# Side-chain changes in a minibinder against hydrogenase 2 maturation protease

A glutamate stands out among the largely nonpolar helical residues of this site on bacterial hydrogenase 2 maturation protease. Facing it is a 64-residue minibinder. Every structure and effect described here comes from a computed prediction of the interface, not from measurement.

Target sequence: MTDRAPILVLGLGNELFTDEGLGIHAARRIEAMGLEGVDVLDGGTLGIALLPELEGRDAVLILDAMIMPEEPPGTVVKLQENELDRPVQMLFSAHQFGIGETIAAARLVGQAPTRLTAVGMVPFSLETGYGLSPEADGALVHMIDEALDVLTGWGIHA

Starting binder: MRRRHKYDYAAERFERPDGSVYVAVYRWPAGGSPEDIYEVVAFKFVDGRVEKISFEEFERLKAQ

Predicted structure:
């Protein structure tokens, strides 16, 4: 096993609940591009077990569904680390640590990356069902475009 | 030499009715046994704010 890449793309969510899988589907699309300098991880329904994966990373891009009640489904949002302290609910699953708590834990144990950004999309459906709703699947390109803009800003050549 | 990470982690979490969240974080050397678990930090988390607390206080609040 070679050393870890300096940049991690972390897809979060649950594919068994339609658009709760948004982050995982977006991460897979990015992984398929074969970007040099980037590791991609399916973080699933993240817990504190994610902390080992943060070790040694310069930057982490989190991809997930986001609950934003005043925004229409399909809205894509980019949040920097200082914005992740705000009350924005990212969907990991009903039983997971919130992203804010996980980041707090990472900082306290000395595993926080230097740069941390989240890109999310407001889901169209949270019903049971494997795979994205047709609407989310059609809009996924916008989430991926935002993710690639972040990676480009970090020096990744797409 | 093939090393992916130094530590494995576990945590306990509970939430109080006022919406505050309490977390205790434990770790041990990667590939080790749960018998090697170390207490690392405990904290209160509410509205994005982090306040470190002792493990004794964490356990006391959890028992309530």
């Amino acid at each position: 096993m070679t050393d870890r890449a300096p940049i991690l793309v972390l897809g979060l969510g649950n594919e068994l609940f339609t658009d709760e899988g948004l982050g995982i589907h977006a991460a897979r699309r990015i992984e398929a591009m074969g970007l040099e300098g980037v590791d991609v991880l399916d973080g699933g329904t993240l817990g504190i077990a994610l902390l080992p994966e943060l070790e040694g990373r310069d930057a982490v891009l989190i991809l997930d569904a986001m609950i934003m009640p005043e925004e229409p489904p399909g809205t894509v949002v980019k949040l920097q680390e200082n914005e992740l302290d705000r009350p924005v609910q990212m969907l990991f699953s009903a039983h997971q640590f919130g992203i804010g708590e996980t980041i707090a834990a990472a900082r306290l144990v000395g595993q926080a990356p230097t740069r941390l950004t989240a890109v999310g999309m407001v889901p169209f459906s949270l019903e049971t069902g494997y795979g994205l709703s047709p609407e989310a699947d059609g809009a996924l390109v916008h989430m991926i475009d935002e993710a690639l803009d972040v990676l480009t800003g970090w020096g990744i050549h797409a | 030499m093939r090393r992916r990470h130094k530590y494995d982690y576990a945590a306990e979490r509970f939430e109080r009715p006022d919406g505050s969240v309490y977390v205790a974080v434990y770790r041990w050397p990667a590939g080790g046994s749960p018998e090697d678990i170390y207490e690392v930090v405990a904290f209160k988390f509410v509205d994005g704010r982090v306040e470190k607390i002792s493990f004794e206080e964490f356990e006391r609040l959890k028992a309530q």

At the start, binder R13 forms a salt bridge with that glutamate, target E101. Nearby on the binder's first strand, Y9 lies against target L51, P52 and V109. On its third strand, V40, V41, F43 and F45 follow a target helix from G100 to V109. All changes are in the binder, and each mutant is compared with the baseline, the best design up to that point.

## Y9F, A10T and V25I

The mutant with Y9F, A10T and V25I scores far below the baseline. It cannot be placed reliably on the target, so its contacts are unknown. Y9F removes the hydroxyl from an interface ring, while the other changes enlarge residues that graze target I48 (position 10) and A105 and V109 (position 25). Lost polarity or crowding could be responsible.

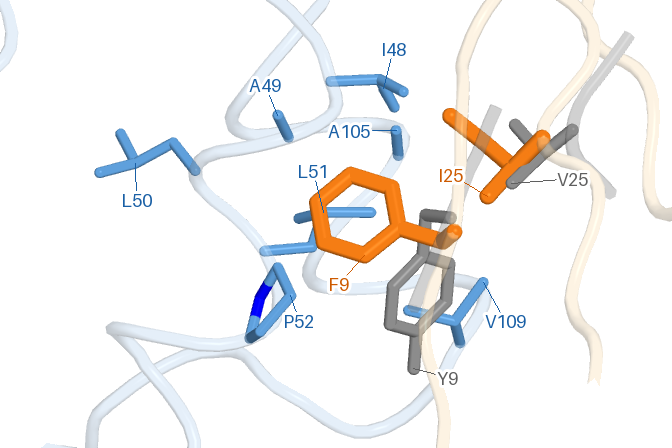
Y9F and V25I overlaid on the baseline pose near target I48, L51, P52 and V109, with old side chains gray, new ones orange and target residues blue. In every panel, a dashed line is a polar contact in that particular model; a bond that most other predictions lack is treated as absent in the text.

## R4E, K6Y and D47E

Together, R4E, K6Y and D47E make a far poorer predicted binder, with no dependable placement. All three sit in loops. In the baseline, binder K6 makes a backbone hydrogen bond to target E55, binder R4 brushes target M1, R4 and E55, and binder D47 grazes target D85. Reversing a charge near E55 may cause repulsion, though that change is not isolated.

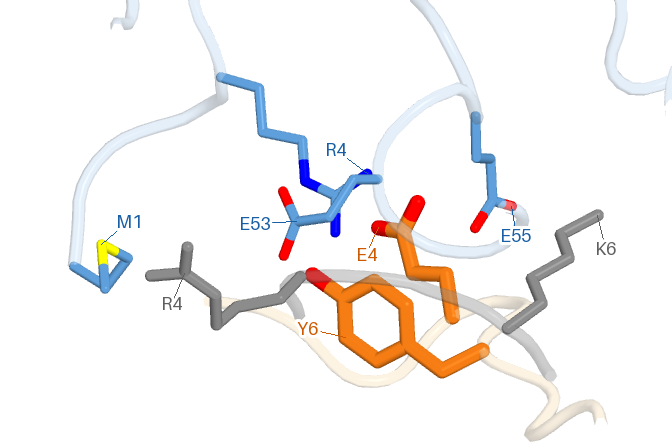
R4E and K6Y overlaid on the baseline pose beside target M1, R4, E53 and E55.

## I37A

I37A scores above the baseline and is carried forward. It trims a branched hydrophobic side chain in a loop to a methyl group. Neither version keeps a steady contact with the target, so the contacts do not explain the gain.

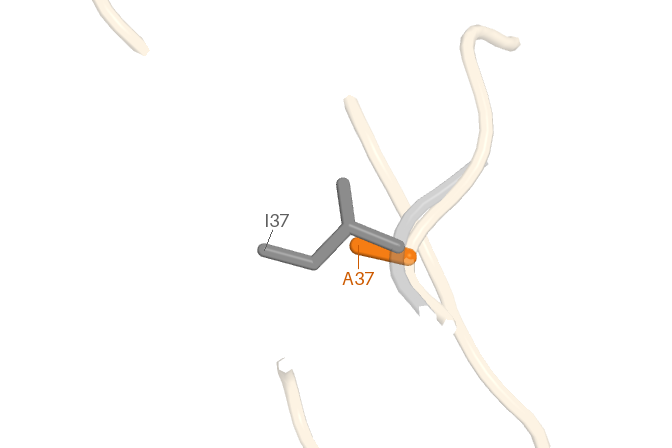
I37A, with no target residue close enough to draw.

## V21I, Y38R and V40F

With V21I, Y38R and V40F, the mutant scores about level with the baseline and is not kept. Binder F40 meets target V109 as valine does, I21 has less contact with target E101, and position 38 stays clear of the target. Binder V41 and V50 gain contacts with target V109 and A104, respectively, while K6 loses target E55 and Y9 loses V109. These gains and losses may cancel.

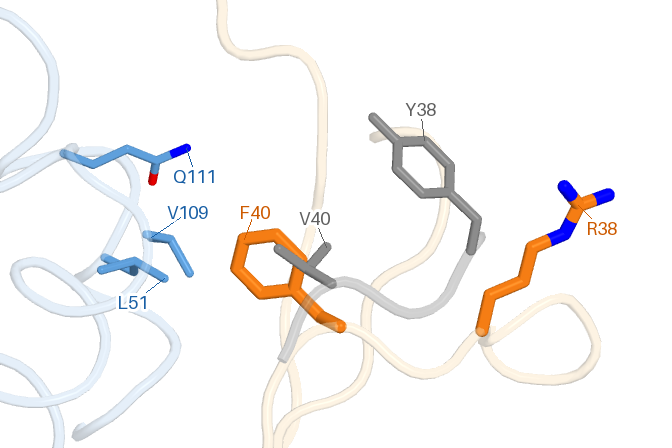
V40F and Y38R with target L51, V109 and Q111.

## A10T, F45M and K52E

A10T, F45M and K52E yield a better predicted binder, and all three join the baseline. Position 10 still only grazes target I48. On the third strand, M45 keeps the ring's contacts with target G100 and E101, though not with A104 in this prediction. On the fourth, E52 largely withdraws from target L108. Flexible methionine may suit the helix surface better than a rigid ring, but the credit belongs to the group.

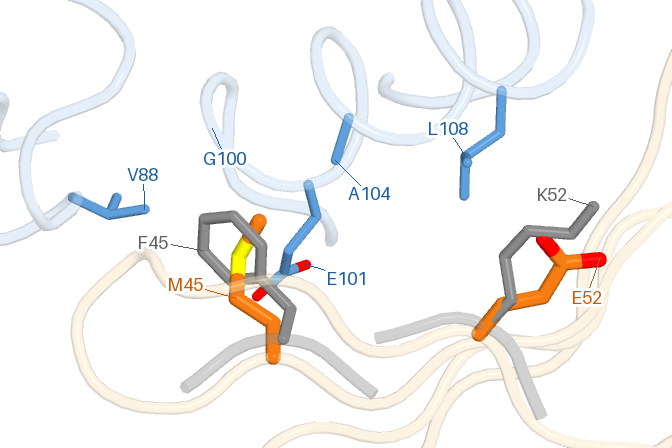
F45M and K52E with target G100, E101, A104 and L108.

## D8E, R27L and V50Q

The combination of D8E, R27L and V50Q falls far below the baseline. No reliable complex emerges. Beforehand, binder D8 and R27 only skim target P52 and V109, whereas V50, on the fourth strand, rests on target A104. A longer, polar glutamine is plausibly a poor partner for that methyl group, although the other changes may contribute.

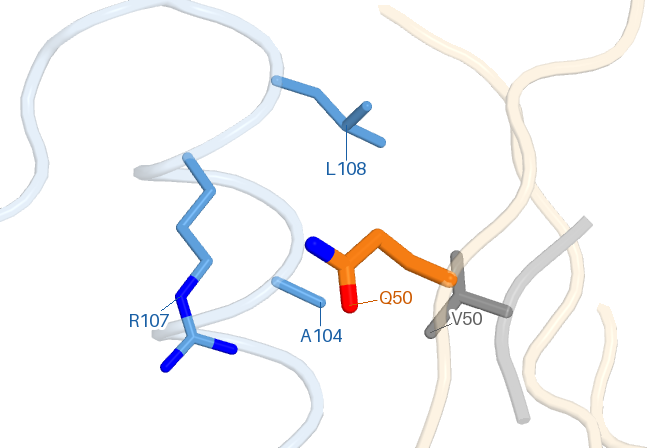
V50Q beside target A104, R107 and L108.

## M1Q, P29E and V40F

Adding M1Q, P29E and V40F gives a better predicted binder, which becomes the baseline. Positions 1 and 29 have no lasting target contact before or after. F40 keeps target V109, and elsewhere binder V23, V25 and V41 gain target E101, I48 and V109, respectively. Binder K6 again loses target E55, and Y9 loses V109.

The larger ring may settle the sheet differently against the target. Yet V40F brings no net gain alongside V21I and Y38R, so either its companions matter here or those earlier changes mask its benefit.

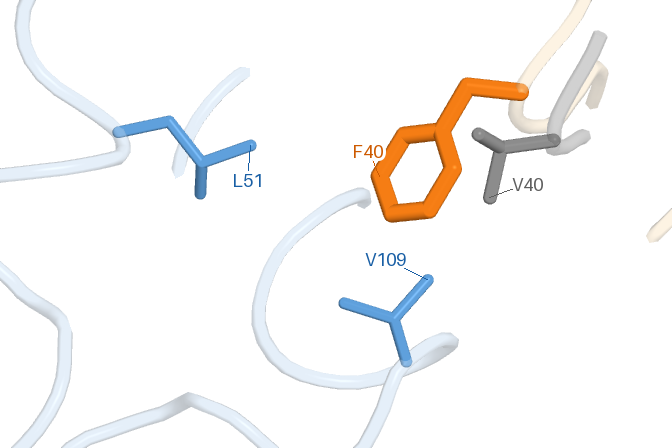
V40F next to target L51 and V109.

## R4Q, F40Y and F43W

The mutant carrying R4Q, F40Y and F43W scores below the baseline. Binder Q4 gives up a faint contact with target R4, and Y40 retains target V109. W43 covers the same target residues as phenylalanine: E101, A104, A105 and L108. However, binder V23 and M45 both lose E101, and M45 also loses A104, which it reaches in the current baseline. The bulky indole may hold its neighbors off the helix.

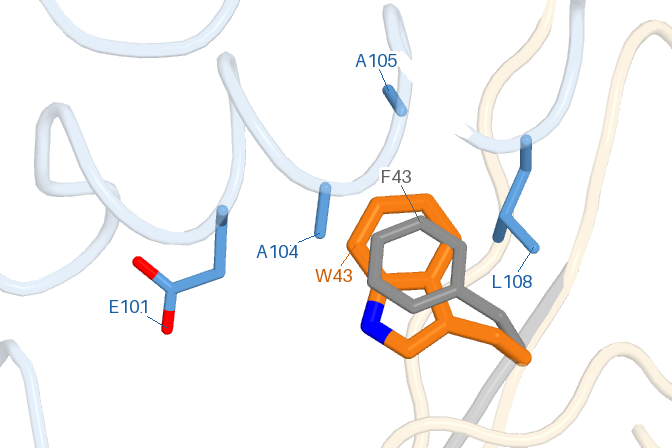
F43W with target E101, A104, A105 and L108.

## Q1K, A11Y and M45H

A far poorer predicted binder results from Q1K, A11Y and M45H, and its position on the target is uncertain. In the baseline, binder Q1 has no steady partner, A11 sits against target I48, and M45 against target E101 and A104. Tyrosine may be too large for the alanine's space, and histidine may be too polar or rigid to replace methionine.

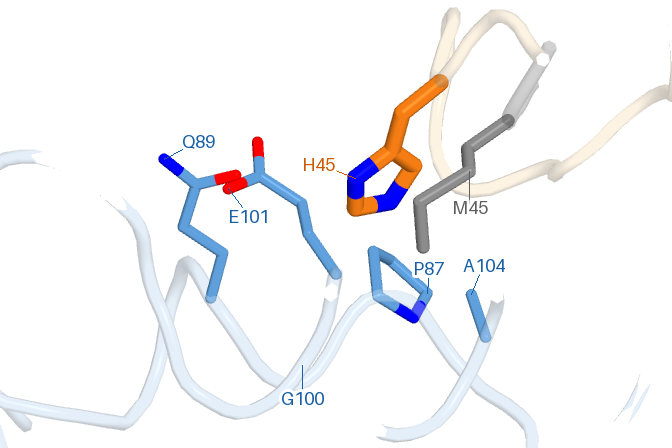
M45H near target P87, G100, E101 and A104.

## R13H, D47W and G48F

R13H, D47W and G48F put the mutant far below the baseline, without a trustworthy pose. Histidine is shorter than arginine and mostly neutral, so it is unlikely to preserve the salt bridge to target E101. The other changes load a loop with aromatic rings, one replacing a flexible glycine that brushes target R86 and P87. Either disturbance could account for the drop.

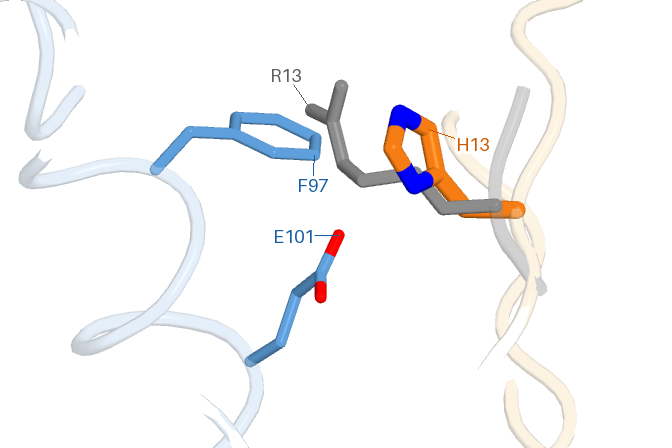
R13H beside target F97 and E101.

## R4K, V25L and F43L

With R4K, V25L and F43L, the design is a much poorer predicted binder and has no convincing placement. R4K keeps the loop's charge, but V25L enlarges a second-strand residue already touching target I48, and F43L removes the ring spanning target E101, A104, A105 and L108. Both leucines are hydrophobic, which suggests that shape matters as well as nonpolar character.

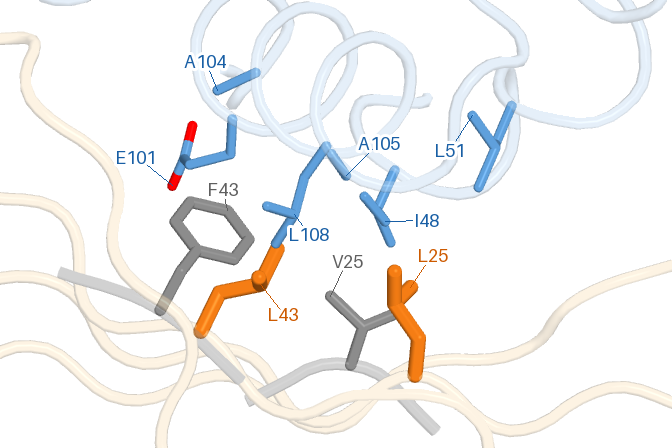
F43L and V25L with target I48, L51, E101, A104, A105 and L108.

## T10E, F40V and M45R

The T10E, F40V and M45R mutant scores far below the baseline. Binder R45 forms a salt bridge with target D85 and touches G100 and E101, but no longer A104. Position 10 still skims target I48. V40 scarcely reaches target V109, and binder V25 and V41 lose target I48 and V109. The new charge pair apparently cannot offset the lost nonpolar contact.

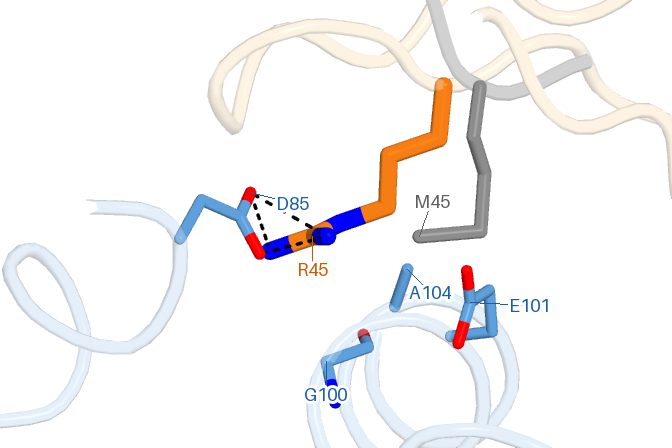
M45R with target D85, G100, E101 and A104.

## R3P, V21I and V41I

R3P, V21I and V41I leave the prediction essentially unchanged, and the baseline stands. Loop position 3 remains off the target. Binder I21 leans more fully on target E101 while F43 loses that contact, and I41 meets target L108 and V109 just as valine does. The sheet seems to have room for these extra carbons without profiting from them.

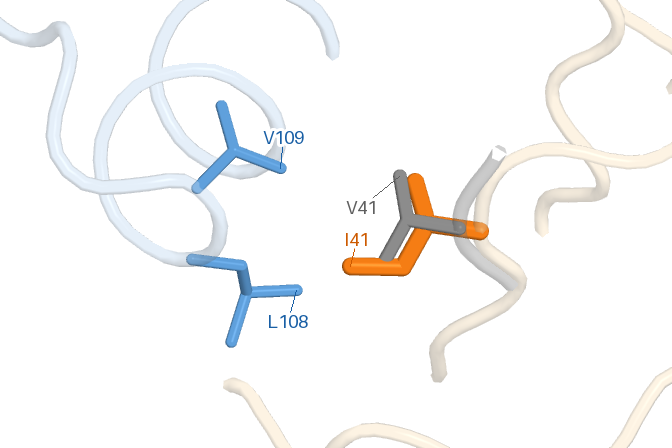
V41I beside target L108 and V109.

## R4H, T10L and F40I

Combining R4H, T10L and F40I produces a far poorer predicted binder. Binder H4 now touches target T2, Y9 hydrogen-bonds to target E55, and R13 adds contact with target E101. Position 10 remains marginal at target I48. Meanwhile, I40 only grazes target V109 and M45 loses target A104. Both mutants that swap the ring at 40 for a branched side chain fare badly, suggesting that its reach matters, though both also change T10.

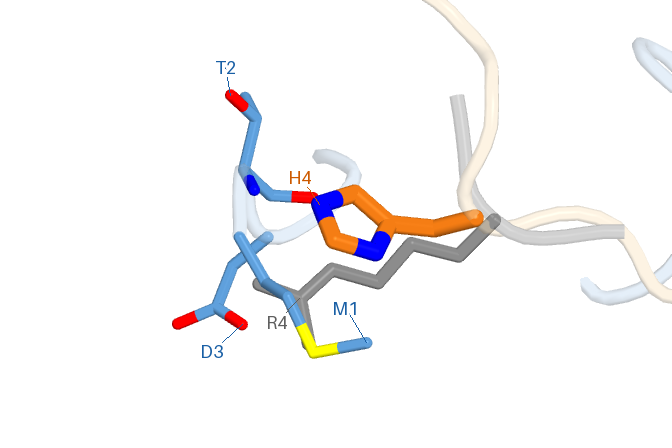
R4H near target M1, T2 and D3.

## S20A

S20A scores on a par with the baseline and is not retained. This second-strand position has no steady target contact with or without its hydroxyl, consistent with the lack of effect.

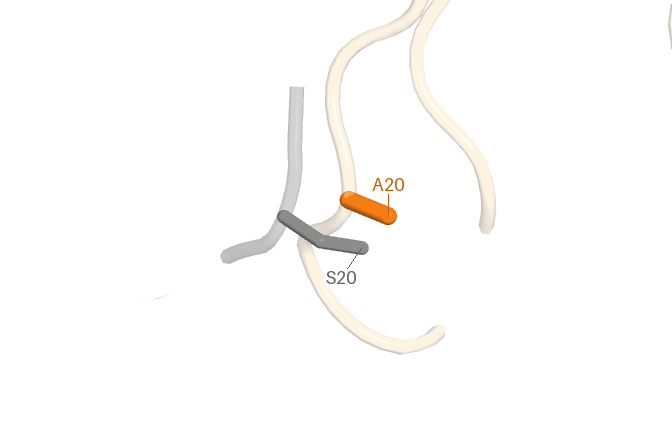
S20A, with no target residue within drawing distance.

## R4K, V21A and F43W

The mutant with R4K, V21A and F43W lands far below the baseline. The pose shifts: binder K4 leaves target R4, binder R3 meets it instead, and A21 brushes target F97 in place of E101. W43 keeps the phenylalanine's partners, but binder M45 again loses target E101 and A104. That loss in both tryptophan mutants supports the idea of crowding, although neither isolates it.

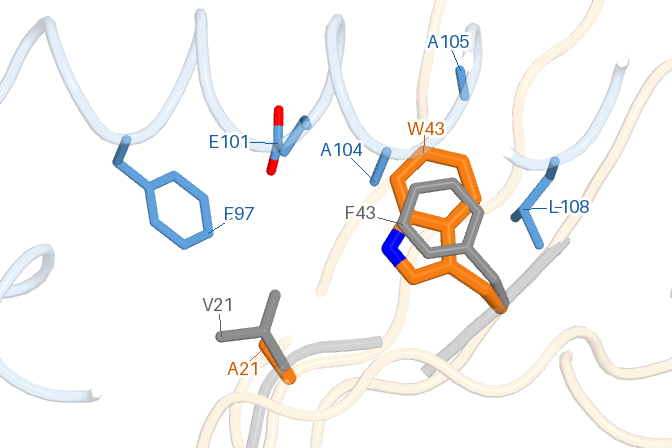
F43W and V21A with target F97, E101, A104, A105 and L108.

## F43Y

F43Y alone makes a poorer predicted binder. Tyrosine hydrogen-bonds to the backbone of target E101 and still covers A104, A105 and L108. Binder R13 gains contact with E101 while V23 loses it. The new bond may not repay the cost of taking a hydroxyl out of water and fitting it against the helix.

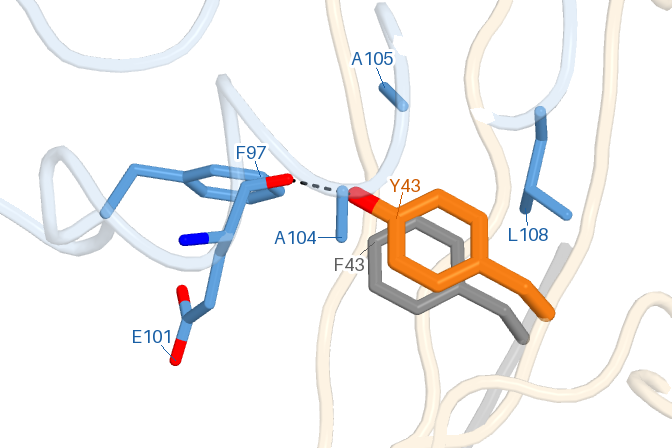
F43Y with target F97, E101, A104, A105 and L108.

## R2P

R2P scores about the same as the baseline and is not adopted. Proline removes a charge and restricts the backbone, but neither residue at this loop position holds a contact with the target.

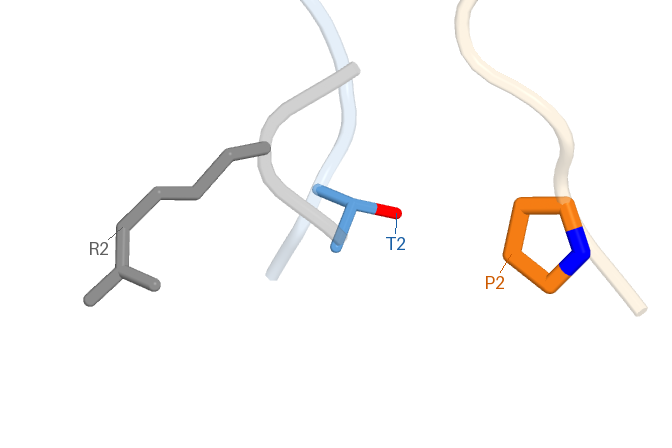
R2P near target T2, with the baseline binder overlaid on the new pose.

## The resulting design

The best design carries M1Q, A10T, P29E, I37A, V40F, F45M and K52E. It is a far better predicted binder than the starting design, and its interface is modelled with moderate confidence.

Final binder: QRRRHKYDYTAERFERPDGSVYVAVYRWEAGGSPEDAYEFVAFKMVDGRVEEISFEEFERLKAQ

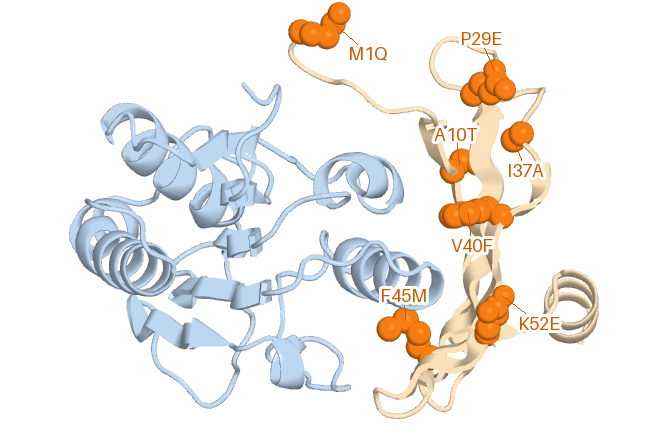
The whole complex, with the target pale blue, the binder pale orange and side chains that differ from the start as orange spheres.

## What this target wants from a binder

The predictions favor a largely nonpolar sheet face laid across the target's helices. At its center, binder F43 spans target E101, A104, A105 and L108. Phenylalanine beats tyrosine there directly, and mutants containing leucine or tryptophan also score lower. Evidence from grouped changes favors phenylalanine at binder position 40, against target V109, and flexible methionine at 45, against E101 and A104.

Around these, the favored design keeps compact side chains: A11 and V25 on target I48, V23 on target E101, V41 on target L108 and V109, and V50 on target A104 and L108. Isoleucine appears tolerable at 41. Binder Y9 covers target L51 and P52, H5 also meets P52, and R13 supplies a long, positive partner for E101.

The predictions argue against extra bulk at binder positions 11, 25 and 43, polar replacements at 45 and 50, and losing the ring at 40 or the arginine at 13, though most of these warnings rest on combined changes. They also favor preserving nonpolar fit over trading it for an added hydrogen bond or salt bridge.